The target is the epsilon chain of bacterial ATP synthase, a small subunit of the enzyme's central stalk. The site is a patch of beta strands and adjoining loops, where hydrophobic and polar side chains lie next to each other.

Target sequence: MKLSLHILTPDKEVLKEEVDEVLVPTVNGELGILPNHVSLLTQIQPGELITINSGKRNSYAITGGYLEVNNNQVNVLGDYAIRSEDIEISKAEEAKKKAEAMMKDKESVENFAEIEAQLRRSLLELKVAQRRRRPQ

Starting binder, an antibody Fv: VH: QVQLVQSGAEVKKPGSSVKVSCKASGGKKTRYFIHWVRQAPGQGLEYLGYIMPPTGSPNYNEKFKGRVTITADKSTSTAYMELSSLRSEDTAVYYCARMDVKPSGVDYFYWGQGTMVTVSS VL: DVVMTQSPLSLPVTLGQPASISCRSSQSLQYGYLPPQLYWFQQRPGQSPRRLIYKVSNRDSGVPDRFSGSGSGTDFTLKISRVEAEDVGVYYCMQLLALPGTFGQGTKLEIK

The two are predicted to dock like this:
């Protein structure tokens, strides 16, 4: 029995697959979702989401959002999500440096929350990409 | 800032149906949930269900025995709640509420103005 | 369904005095390491509800710091450190962890 997983952002469907298990990020670790999980709707932490299907692990960087589980359907709803193998490290480093520079500038104070969110996104991408071993 | 405008008050006969609309104006490019809640006169809040447009299936409170249908039209930013087989105890103010998902961990929760539905013979 | 039980249901308070509202769930809202989806809403007379507190203890934007939330497991509390006239209304707790979401019965706060 498998889960029907959708990973969604405002602009696109990042993933739609059947998988054996989904590991979602929480404050103190991972929460595993297996088939026949109880129905729930909850906020999840920014971090690494992992899918397991027939022993194969895939990794995604997500910037937080909501987890919906109902009748073996799993929807992960986030502001931003990317597969770990699609992360371009040089672009993530550049985005990090740009956000850091904007946080030092007095003018960027008016948009501090958005700039801080972009910095957190870049740091997460770099962390996830550094743990990537090889394409799966 | 998101604003939610609901359709106007309705007077209905028992056994009929009502369809309340909830149109959003403004709003950020993010995923969101539309919740439906009602409040009978002098009573507390009662949860009806939700939908995550456009890809989510609606989820319903079983108390309503399949009488409630929640739908959404993302192209018009409008959600709908239809309640069928109306009874006098369905007389209430019906609210829509929108919950936007934000990456900062802060979600935003917006309420419509409410729609009075009166069921009387 | 998770039953949310509020006490008291009626809360007369003298201006400037503290107020405390209890909310108890029929099952734990602690699910793994996830934050409990426990909210507090305020409904002033004749108005739509307004969220005050999300995830047990976080104040929404524009909510005065005299409002605070706390609790875990099955027991949650909303506190108002010094009640003001504009605090008159009905307060609801709500859980949205276990579907369907459920509200407490409401606590009517009045100035005596």

Binder residues carry H: for the heavy chain or L: for the light chain, and residues without a prefix belong to the target. Numbering runs sequentially along each chain rather than by an antibody scheme. All structures and outcomes here are computed predictions about the interface, not measurements.

At the start, the heavy chain covers the target around Y66, E68, L77 and D79. The light chain lies over T26, N28, L31 and much of the stretch from H37 to Q43, and both chains touch L41. Each candidate is built on and compared with the parent sequence, meaning the best design so far.

If H:P103H is engineered into this binder, the target is predicted to find it an essentially unchanged partner. Proline at this CDR-H3 position rests against D79, and histidine does the same. The larger, polar ring finds no new partner, while L:Q37 loses its hydrogen bond to T42. The parent sequence keeps its proline.

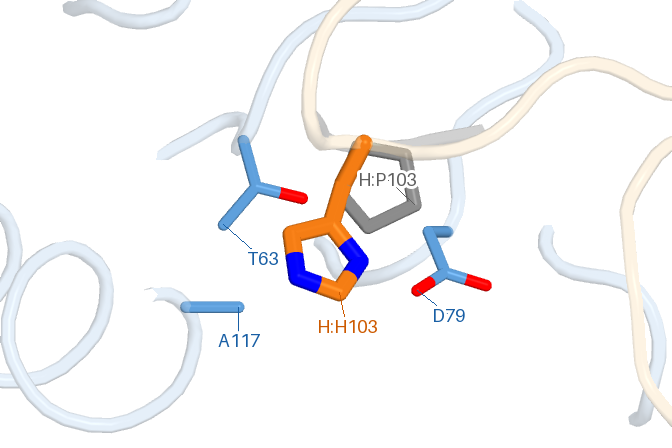
H:P103H is shown with the old side chain in gray, the new one in orange, and target residues T63, D79 and A117 in blue. Only one of the repeated predictions is pictured each time, with dashes for its possible hydrogen bonds; the text counts only contacts that most of the models share.

Taken on its own, L:Q37E appears to be binding-neutral in the model. The CDR-L1 glutamine touches T42 and hydrogen bonds to it. Glutamate still touches T42 but bonds to the backbone of Q43 instead. Elsewhere, L:K55 gains a hydrogen bond to Y66 and H:Y50 leaves L41. These exchanges may simply cancel, and the edit is dropped.

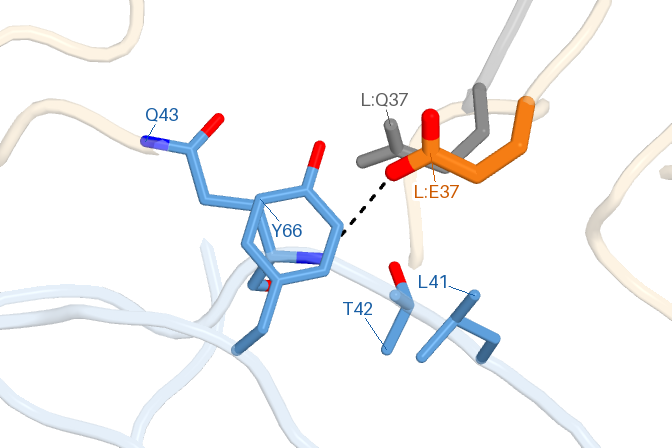
L:Q37E is shown with target residues L41, T42, Q43 and Y66.

Predicted binding with L:Y33W holds about level. Tyrosine at this CDR-L1 position lies against N28, and the broader tryptophan reaches T26 as well. H:R31 also picks up a hydrogen bond to the K12 backbone. The added contact brings no clear benefit, so tryptophan is not adopted.

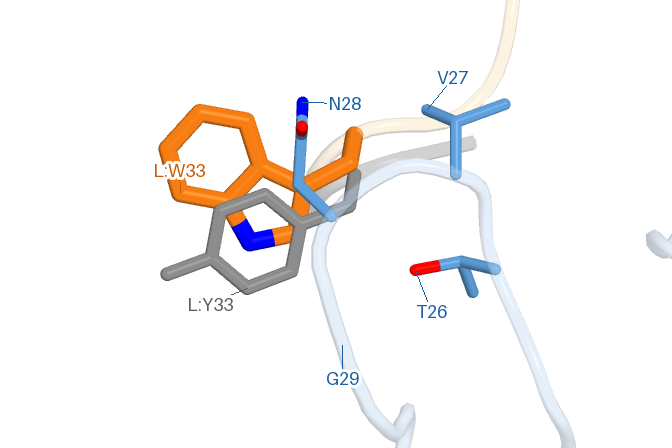
L:Y33W appears beside target residues T26, V27, N28 and G29.

After H:N59D, the computed affinity for the target is lower. The CDR-H2 asparagine only grazes N70, and the aspartate cannot be placed reliably, so the contacts do not explain the loss. Asparagine stays.

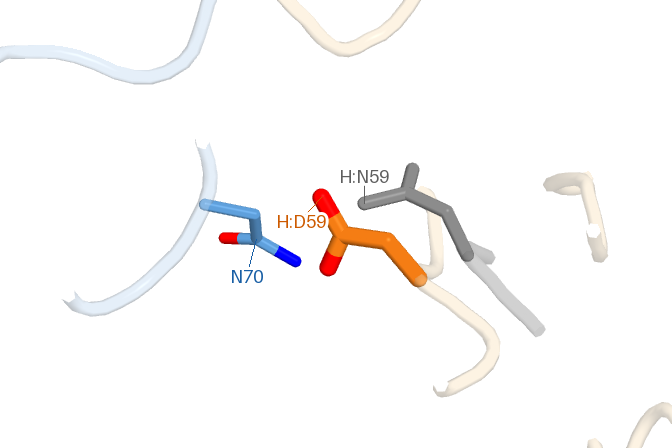
H:N59D is shown with target residue N70.

H:R31I leaves the Fv a stronger binder in the prediction. Arginine in CDR-H1 leans on P10 and L77, whereas isoleucine settles against G65, L77, G78 and D79. A compact hydrophobic side chain plausibly fits this leucine and its neighboring glycines better than a long, charged one.

The effects also spread. H:K29 forms a salt bridge with D11 and H:T55 meets N75, while H:F33 leaves L77 and both H:M99 and H:D107 lose their hold on Y66. The gain may therefore not be purely local. H:R31I enters the parent sequence.

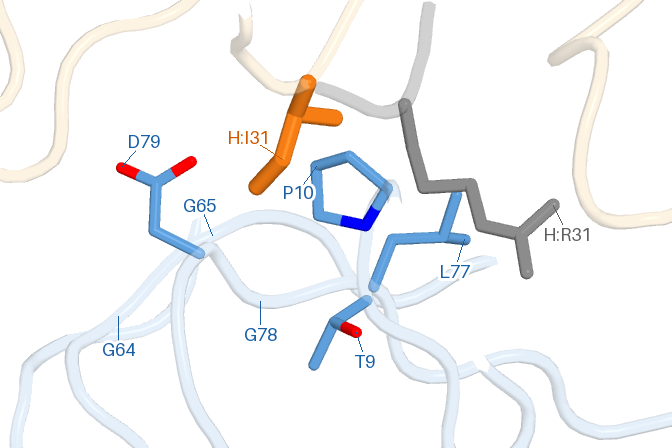
H:R31I is shown among target residues including P10, G65, L77, G78 and D79.

Swap in H:M99F + L:L99H and the binder is expected to end up weaker. In CDR-H3, phenylalanine sits against Y66, which methionine only brushes. In CDR-L3, histidine makes a backbone hydrogen bond to S39 but gives up leucine's packing against S39, L40 and L41. H:I31 and H:F33 gain contacts, while H:T55 loses some. Losing the leucine's hydrophobic fit is a plausible cost, though this pair cannot show which edit is responsible. Neither is kept.

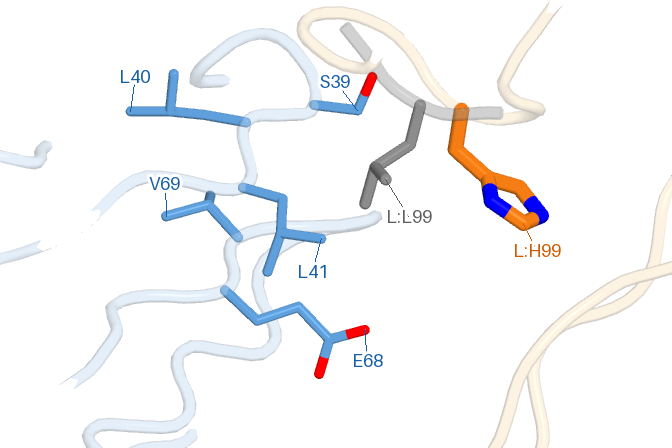
L:L99H is shown with target residues S39, L40, L41, E68 and V69.

With L:Y33G built in, the target is predicted to find the binder a tighter partner. Removing the ring gives up the packing on N28 and leaves glycine just skimming T26, V27 and N28. Other residues engage, however: L:L34 with I44, H:F33 with L77 and H:M99 with Y66, although H:T55 leaves N75.

Since tryptophan is neutral here and glycine helps, the aromatic contact seems to be worth little. Glycine's small size and backbone freedom may let the surrounding interface seat better. The edit is carried forward.

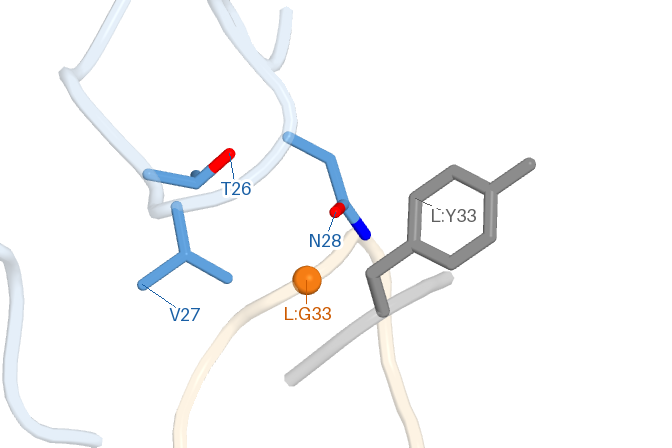
L:Y33G appears beside target residues T26, V27 and N28.

Taken together, H:F33M + L:L96F appear neutral for modelled binding. Methionine in CDR-H1 keeps phenylalanine's contacts with L41 and Y66 but misses L77. In CDR-L3, phenylalanine touches L41 just as leucine does. H:M52 and H:T55 gain some packing, and L:L34 loses I44. Both edits preserve hydrophobic character around L41, which may be why the pair is tolerated. The parent sequence is unchanged.

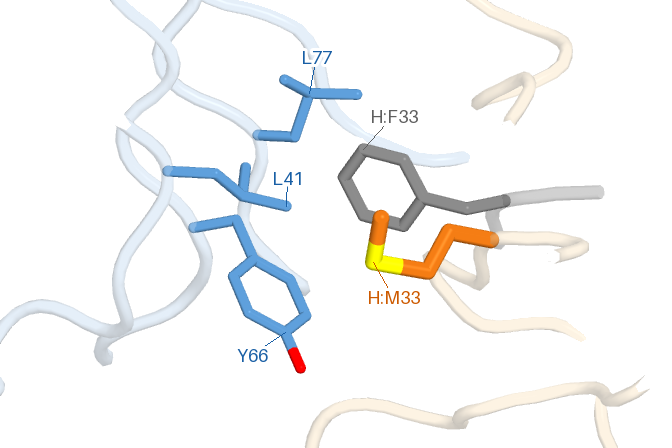
H:F33M is shown with target residues L41, Y66 and L77.

Computed binding with H:P58T stays about the same. The CDR-H2 proline has no lasting contact with the target, while threonine makes a backbone hydrogen bond to N70. H:S57 also bonds to E68 and H:M52 meets N75, but L:L34 loses I44. New hydrogen bonds often do little more than replace bonds to water, which could be the case here. The edit is set aside.

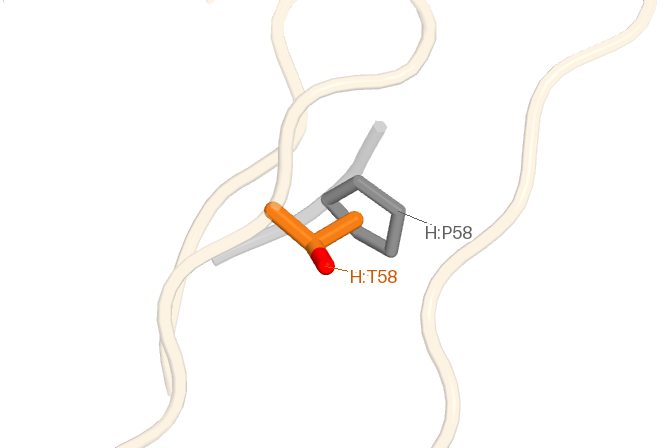
H:P58T is shown alone, with no target residue close enough to draw.

After L:L99E, the predicted affinity is lower. Leucine lies across S39, L40 and L41, with its backbone hydrogen bonded to that of S39. Glutamate abandons all of this for a hydrogen bond to N70, and new contacts from H:K102 and L:L97 do not make up the difference. Together with the earlier histidine candidate, this suggests that the position prefers a hydrophobic side chain against the target's leucines. L:L99 stays.

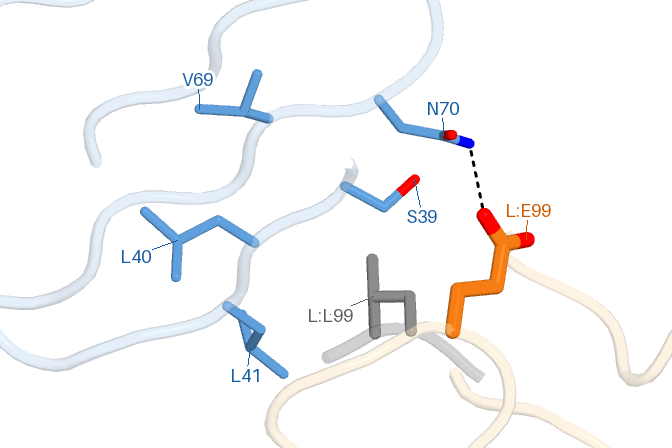
L:L99E is shown with target residues S39, L40, L41, V69 and N70.

L:G32A leaves the Fv about an equally good binder in the model. The added methyl group turns CDR-L1's faint touch on target L31 into real packing, and H:T55 regains N75. That is apparently too little to matter, and glycine remains.

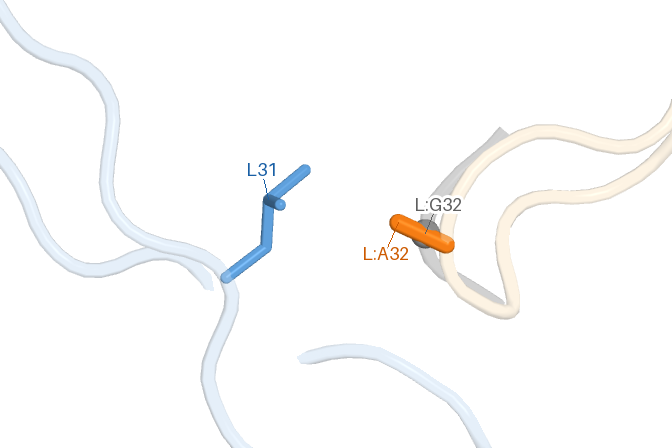
L:G32A appears beside target residue L31.

Swap in L:A98F and the binder is predicted to end up stronger. Alanine in CDR-L3 hardly reaches S39, whereas phenylalanine extends to V38, probably covering hydrophobic surface that a methyl group cannot. In CDR-L1, L:G33 gains a backbone-to-backbone hydrogen bond with V27, while L:Y31 loses target L31 and L:L34 loses I44. L:A98F joins the parent sequence.

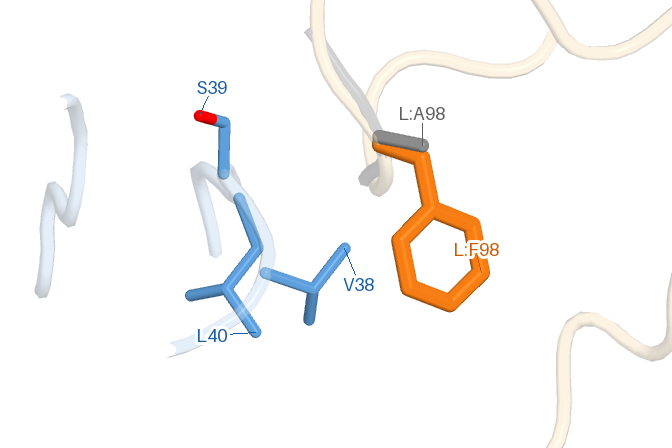
L:A98F is shown with target residues V38, S39 and L40.

If L:Y31Q is introduced, the target is expected to find the binder a looser partner. This CDR-L1 tyrosine hydrogen bonds to H37 and nestles against H37, V38 and L40. Glutamine holds no consistent contact. Its neighbors suffer too: L:L34 leaves T26, and L:P35 and L:Q37 lose their hydrogen bonds to T42. The tyrosine seems to anchor the loop in a way that a flexible amide cannot, and it is retained.

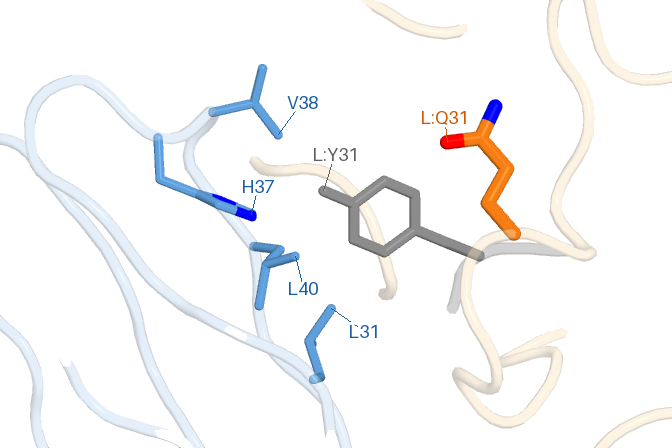
L:Y31Q is shown with target residues L31, H37, V38 and L40.

As a pair, H:M52L + H:P54R appear to favor binding in the prediction. Both sit in CDR-H2. Leucine keeps methionine's contact with L77. Arginine replaces a proline that has no stable partner, lying along L8 and hydrogen bonding to the backbone of T9 and K12. That chemistry suits arginine, whose long stem can cover a leucine while its tip donates to backbone carbonyls.

Meanwhile, H:I31 gains L8 and T9, and H:N59 bonds to N70, although H:F33 leaves Y66 and H:Y50 leaves L41. Neither edit is tested alone, so the credit belongs to the pair, and both are kept.

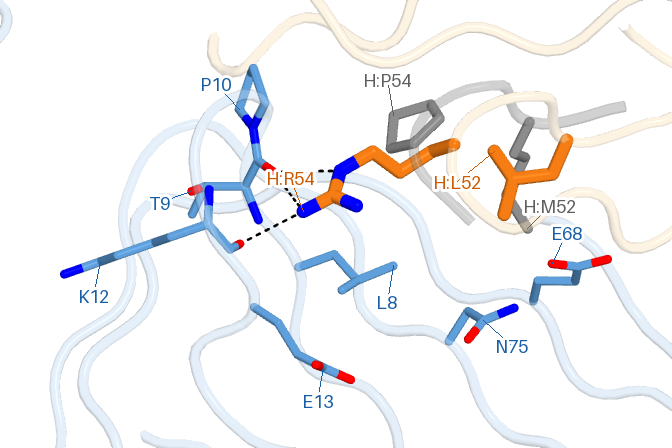
H:M52L + H:P54R are shown with target residues including L8, T9, K12, E68 and N75.

The best design overall carries H:R31I + H:M52L + H:P54R + L:Y33G + L:A98F. It is predicted to bind far better than the start, and its interface is modelled with confidence.

Final sequence: VH: QVQLVQSGAEVKKPGSSVKVSCKASGGKKTIYFIHWVRQAPGQGLEYLGYILPRTGSPNYNEKFKGRVTITADKSTSTAYMELSSLRSEDTAVYYCARMDVKPSGVDYFYWGQGTMVTVSS VL: DVVMTQSPLSLPVTLGQPASISCRSSQSLQYGGLPPQLYWFQQRPGQSPRRLIYKVSNRDSGVPDRFSGSGSGTDFTLKISRVEAEDVGVYYCMQLLFLPGTFGQGTKLEIK

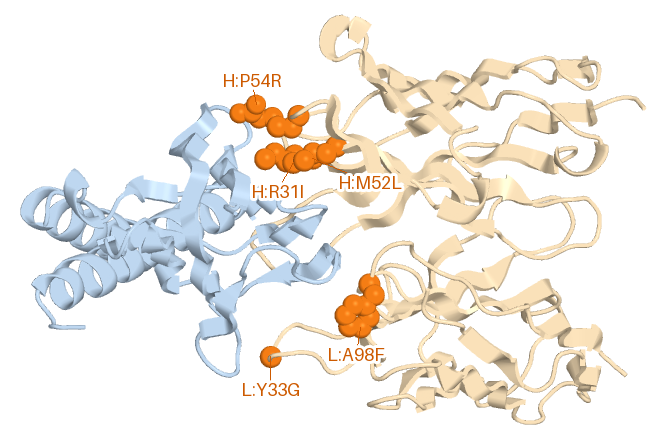
The final complex is shown with the target in pale blue, the binder in pale orange, and side chains that differ from the start as orange spheres.

For this target, the predictions favor hydrophobic cover over the strands, with polar contacts around it. H:I31, H:F33 and H:L52 gather on L77, while H:M99 and H:V101 cover Y66. Around them, H:Y50, H:N59 and H:D107 hydrogen bond to E68, N70 and Y66, respectively. H:R54, favored together with H:L52, supplies a long donor for the backbone at T9 and K12.

On the light chain, the predictions favor tyrosine at L:31 against H37 and L40, a large hydrophobic side chain at L:98 against V38, and leucine at L:99. Glycine is preferred to an aromatic ring at L:33, and the backbones of L:G33, L:L97 and L:L99 pair with those of V27, L41 and S39. The predictions argue against glutamine at L:31, aspartate at H:59, and charged or perhaps other polar side chains at L:99. An added contact alone often leaves computed binding unchanged, so each edit is best judged by what the whole interface gains and loses.